A phenylalanine sits on a helix of the bacterial enzyme D,D-heptose 1,7-bisphosphate phosphatase, in a greasy patch beside the edge of a beta strand. That patch is the site for a 77-residue minibinder. Every structure and outcome here is a computer prediction, judged at the interface, with nothing measured.

Target: MKVVFVDRDGTLSLEGGYCHPHDFQLAPWAAEGIRLLNQHGLPVIIVTNQTGIAHGRFTVKELLCCFARMIMELSQQNAFLEGMLFQAARDLNLTIRDCFMVGDAGYSDMRAGSAAGCKTVLVLTGWGKSSLLQYREDWANIEPDKIVETFLDAAKWIVSAVPKQLLTTPSSTRIIEL

Starting binder: MTPEQFRDHQRRLKRIAAGLDLVDAEVQVRRDGDDHVVTIIIVLRLPDGGLQFVVRRARSVEQAEAYVAALEEEAAA

Predicted complex (target, then binder):
Amino acid sequence: MKVVFVDRDGTLSLEGGYCHPHDFQLAPWAAEGIRLLNQHGLPVIIVTNQTGIAHGRFTVKELLCCFARMIMELSQQNAFLEGMLFQAARDLNLTIRDCFMVGDAGYSDMRAGSAAGCKTVLVLTGWGKSSLLQYREDWANIEPDKIVETFLDAAKWIVSAVPKQLLTTPSSTRIIEL
Amino acid sequence: MTPEQFRDHQRRLKRIAAGLDLVDAEVQVRRDGDDHVVTIIIVLRLPDGGLQFVVRRARSVEQAEAYVAALEEEAAA
């Protein structure tokens, strides 16, 4: 089953980099993009590497509260996330070649997606432009499969690139595994 | 879903957390016209110390109950 992994900051929002969960705001087109992927039968999972919990900047409870608020906002627009992975190491079971990684950072998102065998989409919101310009050398050996302006454009490209998919019930009720 | 059913699911999820190494859980209910959409979010600790949030949506009390009961069954195993 193909899955779309997506970075949160700079990809589902306009600004990249660290953002306290209380300050996170979805970009205007994020729900539409997620909805397109949902309607194509593609589960969407946020992947982010946040050290704020480890450094005591916020708690798991605060993160859950803010994530639940985001889920409610998306639900009101008929958009659905399957889950979220925090402090995702390169081994979040992203070894399936048929999945997608969408992100705004070449060094992190594109490198992680490429290493996992995903098709990679770089968005030019957040850090996307600087990843291609000032910081291209940090990931020079990696070429995104697609470069687009926004997450909505990424969603449009992905649905054009794969057949519509039937969703299946996982064998486990609590674990997202590839 | 009634407020009593919501509170029952919340209590069961908190109880399950101790048995499944769940870090936390949350239940939400949203009205969609005359229907209710029930969202269940659970938080798991990953072996590398990270977190996994799992989101499930139900459009009936029966679907929500089936998910919670399945989590209870996993916890008992």

The binder's third strand pairs with the target's strand, while its sheet covers the helix bearing that phenylalanine, F67. Changes always name binder residues. Each step modifies the best design so far and is compared with it, and only improvements carry forward.

## Step 1: D24F, V55R, R56L

D24 touches target L64. On the third strand, V55 packs against target F67 and pairs with E82's backbone, while R56 forms a salt bridge to E82. Predicted binding is far weaker, and no reliable pose emerges. A long, charged arginine probably suits the greasy F67 surface poorly, though all three changes could contribute.

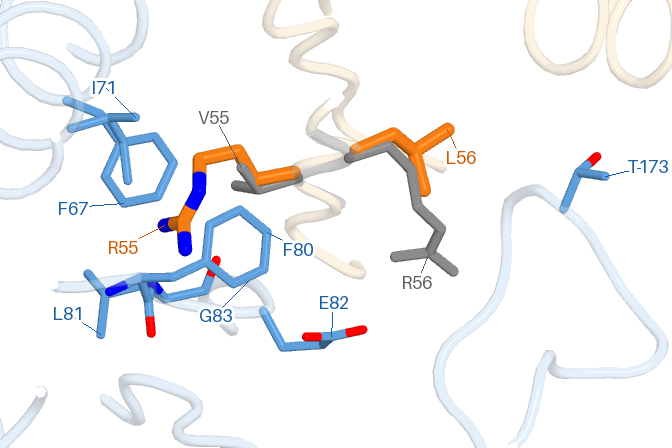
V55R and R56L overlaid on the earlier pose near target F67 and E82, with old side chains gray, new ones orange and target residues blue. Throughout, dashed lines are the polar contacts of just the one model drawn; the text counts only contacts that most of the models share.

## Step 2: L20I, V55L

L20, in the first helix, rests on target R174, and V55 on F67. These modest swaps are predicted to be very damaging, leaving the binder's placement uncertain. Leucine is longer than valine and less suited to strands, so it may crowd the pairing.

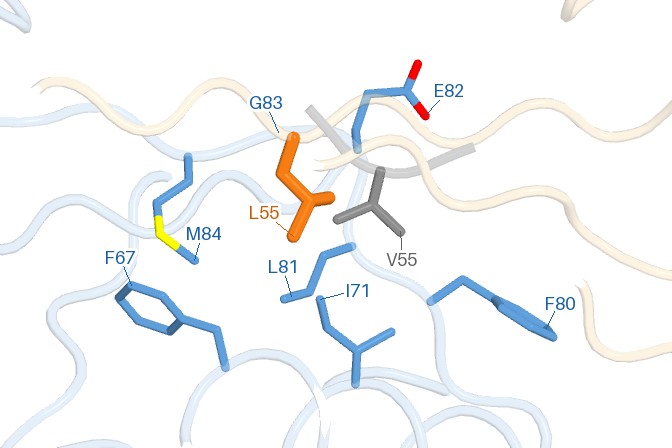
V55L near target F67, I71 and E82.

## Step 3: L20Q, L46P, F53K

L20 touches target R174, L46 grazes L92, and F53 nestles among L63, L64, F67 and M84. Predicted affinity falls steeply, with no convincing complex. Lysine would bring a charge into a hydrophobic pocket, and proline may also distort the second strand.

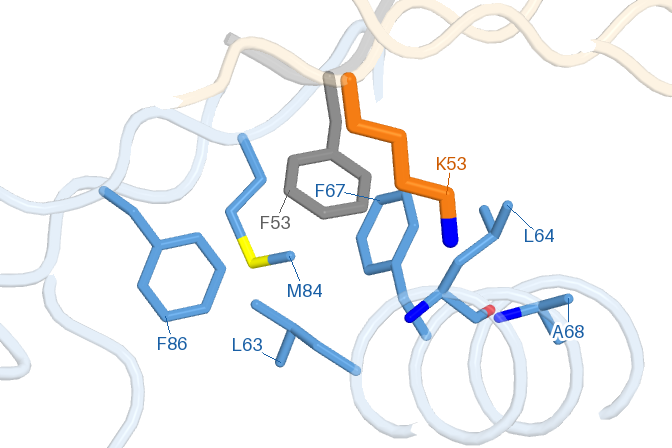
F53K overlaid on the earlier pose, among target L63, L64, F67 and M84.

## Step 4: R30M, V55Q

R30 lies against target M72 and hydrogen-bonds to S75, while V55 sits on F67. The predicted effect is strongly negative, and the pose is unresolved. Methionine cannot reproduce arginine's hydrogen bond, and glutamine puts a longer, polar group beside F67; either could matter.

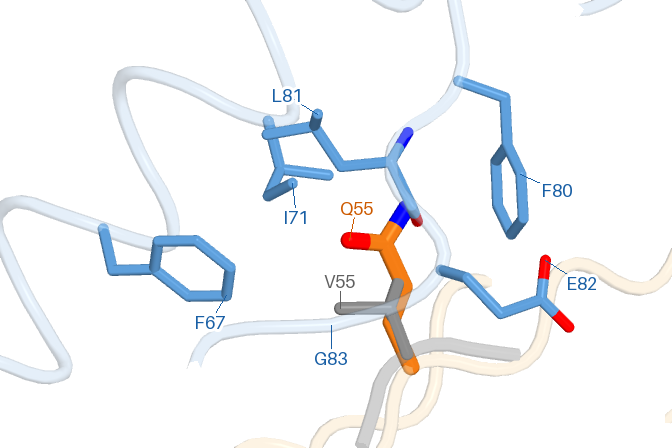
V55Q overlaid on the earlier pose, near target F67 and I71.

## Step 5: H36Y, V37L, R57H

H36 and V37, on the second strand, have no lasting target contact, while R57 leans on target F80. Predicted binding is stronger, and all three changes are kept. H57 still meets F80, L37 now brushes S75 and F80, and Y36 stays clear. Better coverage of that aromatic ring may be the gain.

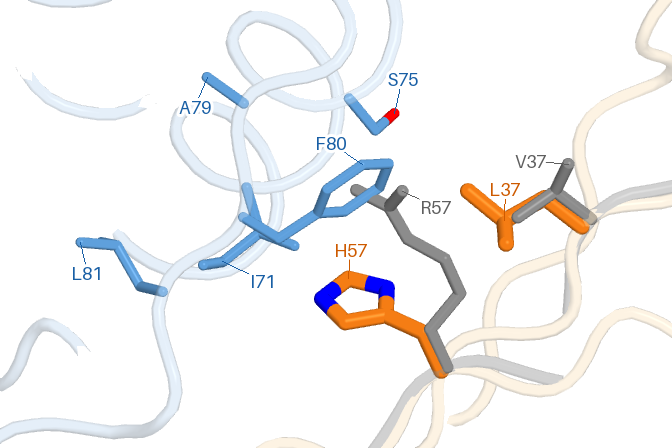
R57H and V37L around target S75 and F80.

## Step 6: L20K, G50Q, V55A

L20 now only grazes target R174, and G50 skims F86, Q87 and A88. V55 packs on F67, I71, E82 and G83. Together the changes are predicted to be tolerated, without a gain.

A55 loses the packing but keeps its backbone bond to E82, suggesting that this position accepts shrinking more readily than growth. K20 leaves the target and Q50 reaches Q87. Added packing on target F80 and I71 may offset the loss of binder D24's salt bridge to K61 and L51's backbone bond to F86.

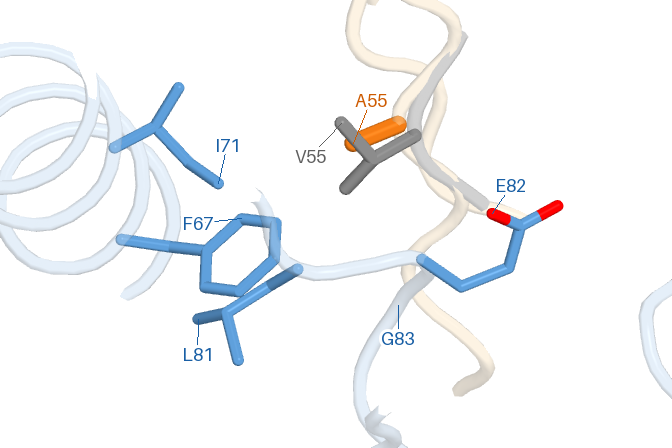
V55A beside target F67, I71 and E82.

## Step 7: R30S, G50H, Y67T

R30 touches target M72, S75 and Q76, hydrogen-bonding to S75's side chain and backbone. G50 skims the Q87 region, and binder Y67 has no stable contact. The variant is inferior by the score. H50 reaches Q87, but S30 and T67 engage nothing, and binder L71 leaves target T173. Serine is probably too short to replace arginine's bonds.

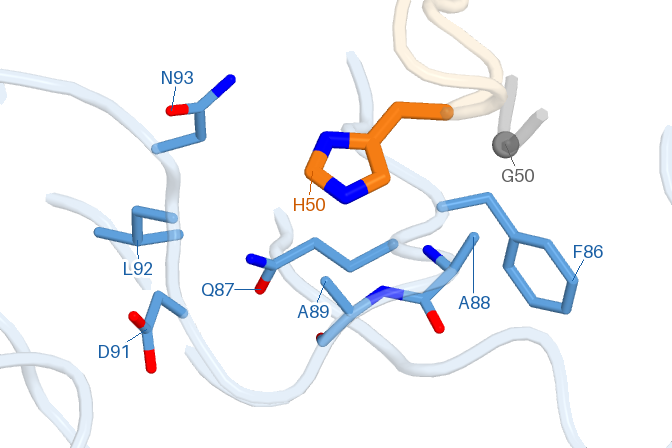
G50H near target F86, Q87 and A88.

## Step 8: F53N, R59H, A70L

F53 fills the pocket beside target F67, loop residue R59 grazes F80, and A70 has no steady partner. Predicted affinity drops sharply, and no trustworthy pose remains. Small, polar asparagine would leave the pocket underfilled, making it the likeliest cause.

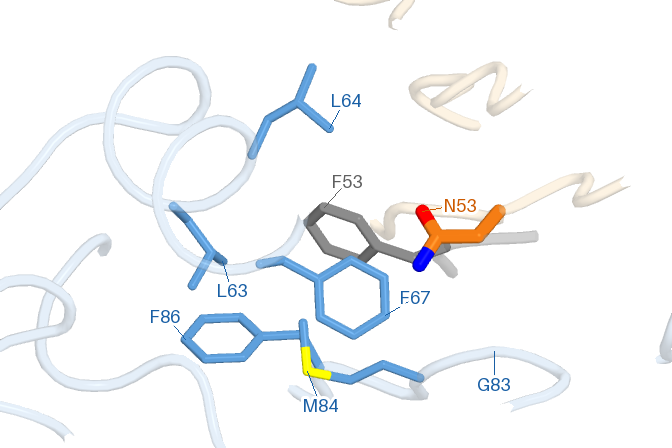
F53N overlaid on the earlier pose, near target L63, F67 and M84.

## Step 9: L37K, F53Y

L37 lightly touches target S75 and F80, and F53 occupies its pocket. Modelled binding is much weaker. The binder shifts, K37 loses contact, and Y53 merely skims target V60, M84, L85 and F86. Binder D24, R30 and V43 also lose contacts with the target helix. The pocket may have no room or partner for a hydroxyl, although L37K could share the blame.

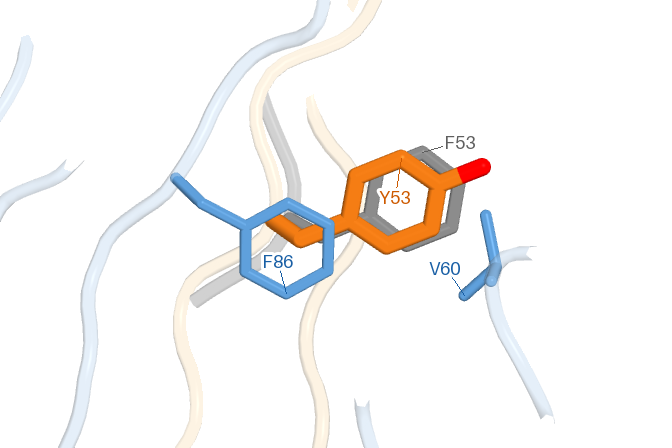
F53Y near target V60 and F86, with the old binder overlaid on the new pose.

## Step 10: L71I, E74K

In the binder's second helix, L71 packs on target T173, while E74 hydrogen-bonds to T173 and forms a salt bridge with R174. The predicted effect is neutral, so neither change stays. I71 grazes I175, and K74 pairs with E177. The target's tail offers both charges, so one salt bridge apparently substitutes for another.

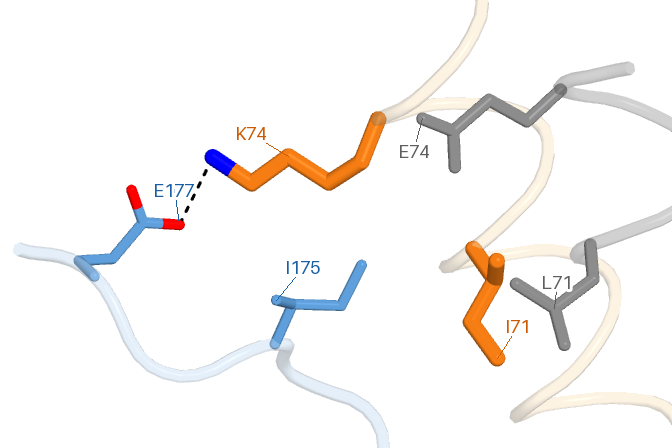
E74K and L71I near target I175 and E177, with the old binder overlaid on the new pose.

## Step 11: D24A, I41A, V54F

D24 pairs with target K61 and touches L64, I41 covers L64, F67 and A68, and V54 contacts I175. The combination is predicted to be severely damaging, with no dependable pose. The alanines remove a charge pair and central hydrophobic bulk, while phenylalanine may crowd the tail.

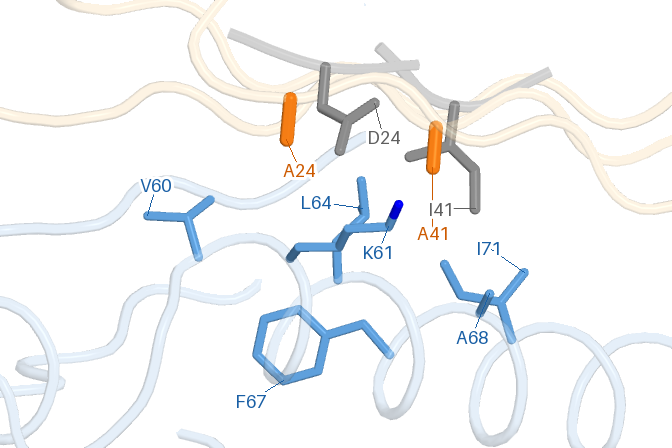
I41A and D24A facing target K61, L64, F67 and A68.

## Step 12: G49Y, R56Q

G49 has no regular target contact, whereas R56 forms a salt bridge with target E82 and touches P170. Predicted binding weakens greatly, and the binder finds no clear position. Glutamine lacks arginine's charge and reach, but replacing a flexible glycine could also strain the fold.

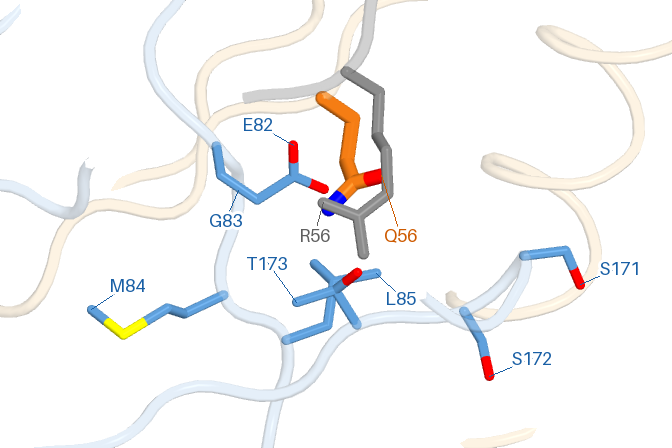
R56Q near target E82, S172 and T173.

## Step 13: E26M, A58N

E26, on the first strand, lies against target L64, while A58 has no persistent contact. Predicted affinity rises, and both changes carry forward. M26 covers L64 and A68, and N58 stays off the target. Methionine plausibly suits this greasy helix face better than a carboxylate does. Binder I42 and V54 also gain packing on target R174, while R56's salt bridge to E82 disappears and so seems dispensable.

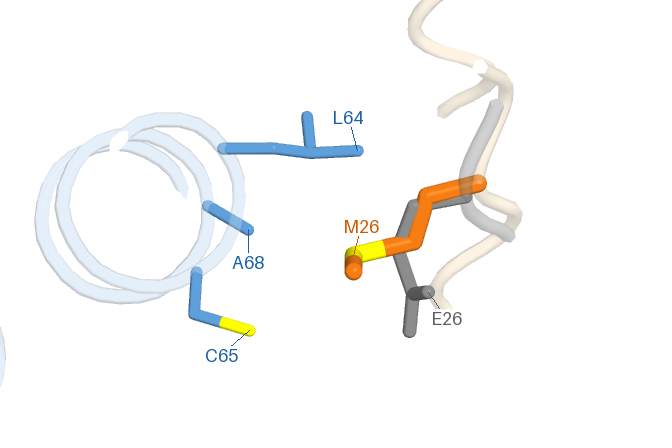
E26M against target L64 and A68.

## Step 14: I41Y, Q52T, V54D

I41 sits over target L64, F67 and A68, Q52 touches L85, and V54 rests on R174. The variant is far inferior by the score and lacks a credible pose. Tyrosine may overfill the space that isoleucine fits, and aspartate, a poor strand former, could unsettle the paired strand.

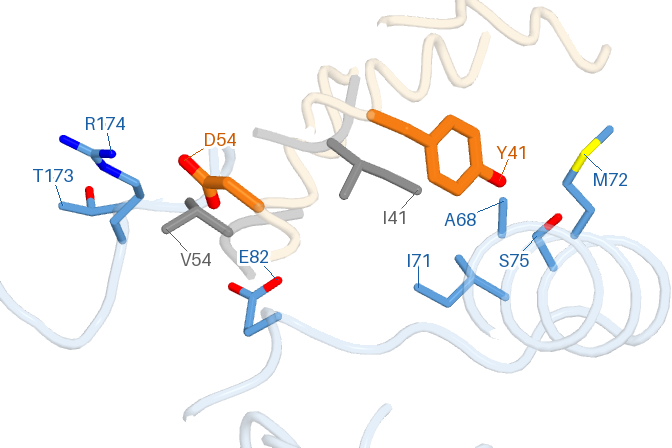
I41Y and V54D near target A68, I71 and R174.

## Step 15: L51F, R56M, E74Q

L51 packs on target V60 and F86, R56 touches P170 and bonds to S172's backbone, and E74 engages T173 and R174. The predicted effect is heavily negative. F51 preserves leucine's contacts, but M56 only brushes S172 and T173, and Q74 lets go. Binder I42, L44 and V54 also leave R174, so a loosened hold on the tail may explain the drop.

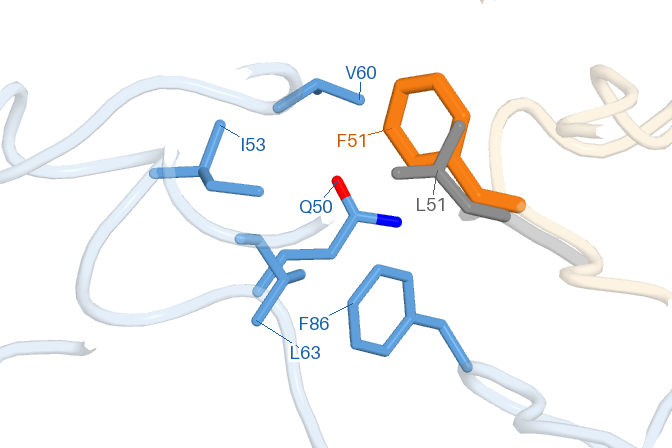
L51F beside target V60 and F86.

## Step 16: D24E, F53N, E74R

D24 and E74 form salt bridges with target K61 and R174, respectively, and F53 fills the F67 pocket. Computed affinity plunges, leaving no settled pose. Since a positive charge at position 74 was tolerated in step 10, suspicion falls mainly on losing the F53 ring.

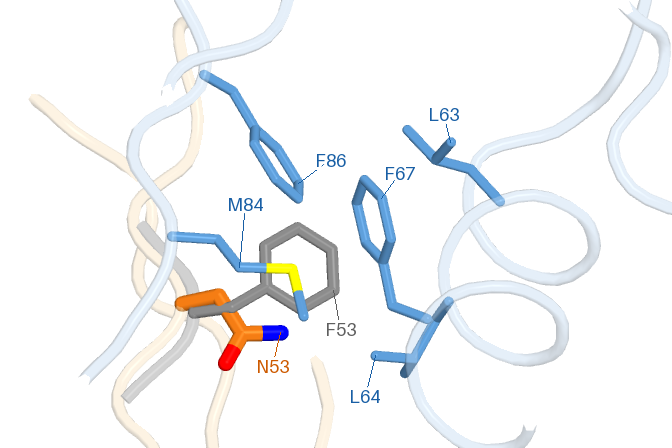
F53N among target L63, L64, F67 and M84.

## Step 17: L20V, Q28I, L71F

L20 touches target R174, and L71 touches T173. Q28 packs on target A68 and M72 and hydrogen-bonds to A68's backbone. Predicted binding is weaker. I28 keeps the packing but cannot make that bond, which may be the cost. F71 still meets T173, but V20 and binder I42 leave R174, and E74 loses its salt bridge there.

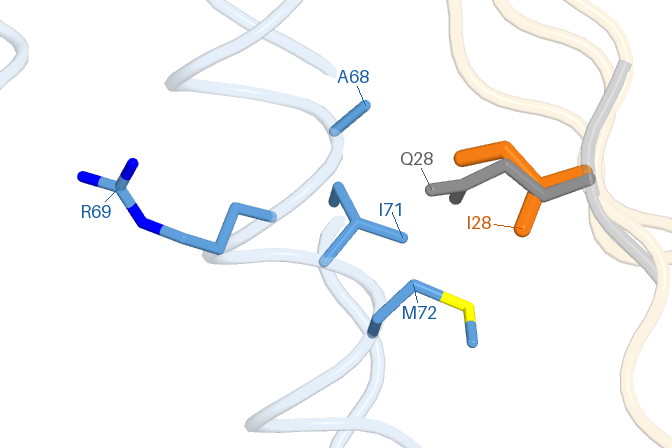
Q28I against target A68 and M72.

## Step 18: H9M, L44R, Q52K

H9 has no sustained target contact, L44 rests on target R174, and Q52 on L85. The trio is predicted to be advantageous and is kept. K52 retains L85, packs on L178 and hydrogen-bonds to its backbone, while M9 and R44 make no steady contact. Lysine's reach may secure the end of the tail, outweighing lost contacts with R174 and S172.

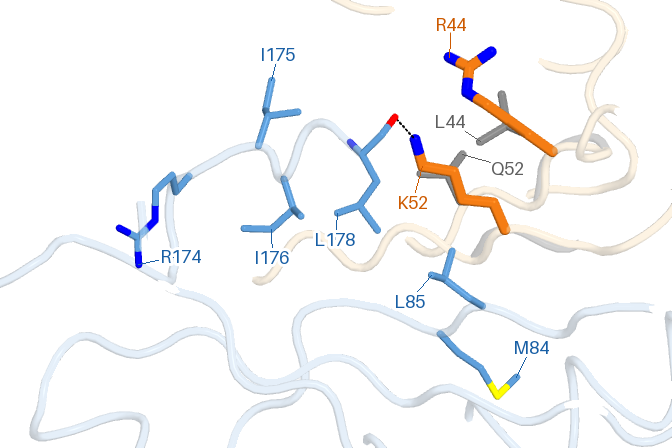
Q52K and L44R near target L85, R174 and L178.

## What this target wants

The best design overall combines steps 5, 13 and 18. Its predicted binding is far stronger than the starting binder's, with a confidently modelled interface.

Final binder: MTPEQFRDMQRRLKRIAAGLDLVDAMVQVRRDGDDYLVTIIIVRRLPDGGLKFVVRHNRSVEQAEAYVAALEEEAAA

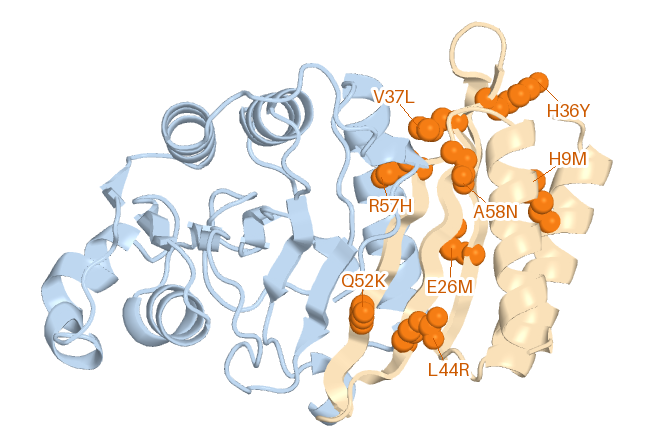
The final complex, with the target pale blue, the binder pale orange and side chains that differ from the start as orange spheres.

Because changes came in groups, individual preferences are inferences. The predictions favor a binder strand whose positions 51, 53 and 55 pair with the backbones of target F86, M84 and E82. They favor phenylalanine at 53, a small hydrophobic residue at 55, and aliphatic side chains such as binder M26, I41 and V43 over the target's L64–A68 patch.

Around that core, they favor binder D24 facing target K61, with Q28 and R30 hydrogen-bonding to the helix. L37 and H57 cover target F80, and K52 reaches L178, though contacts with the tail vary among designs.

They argue against polar or charged groups at 53, even tyrosine's hydroxyl, as well as longer side chains at 55 and large size changes at 41.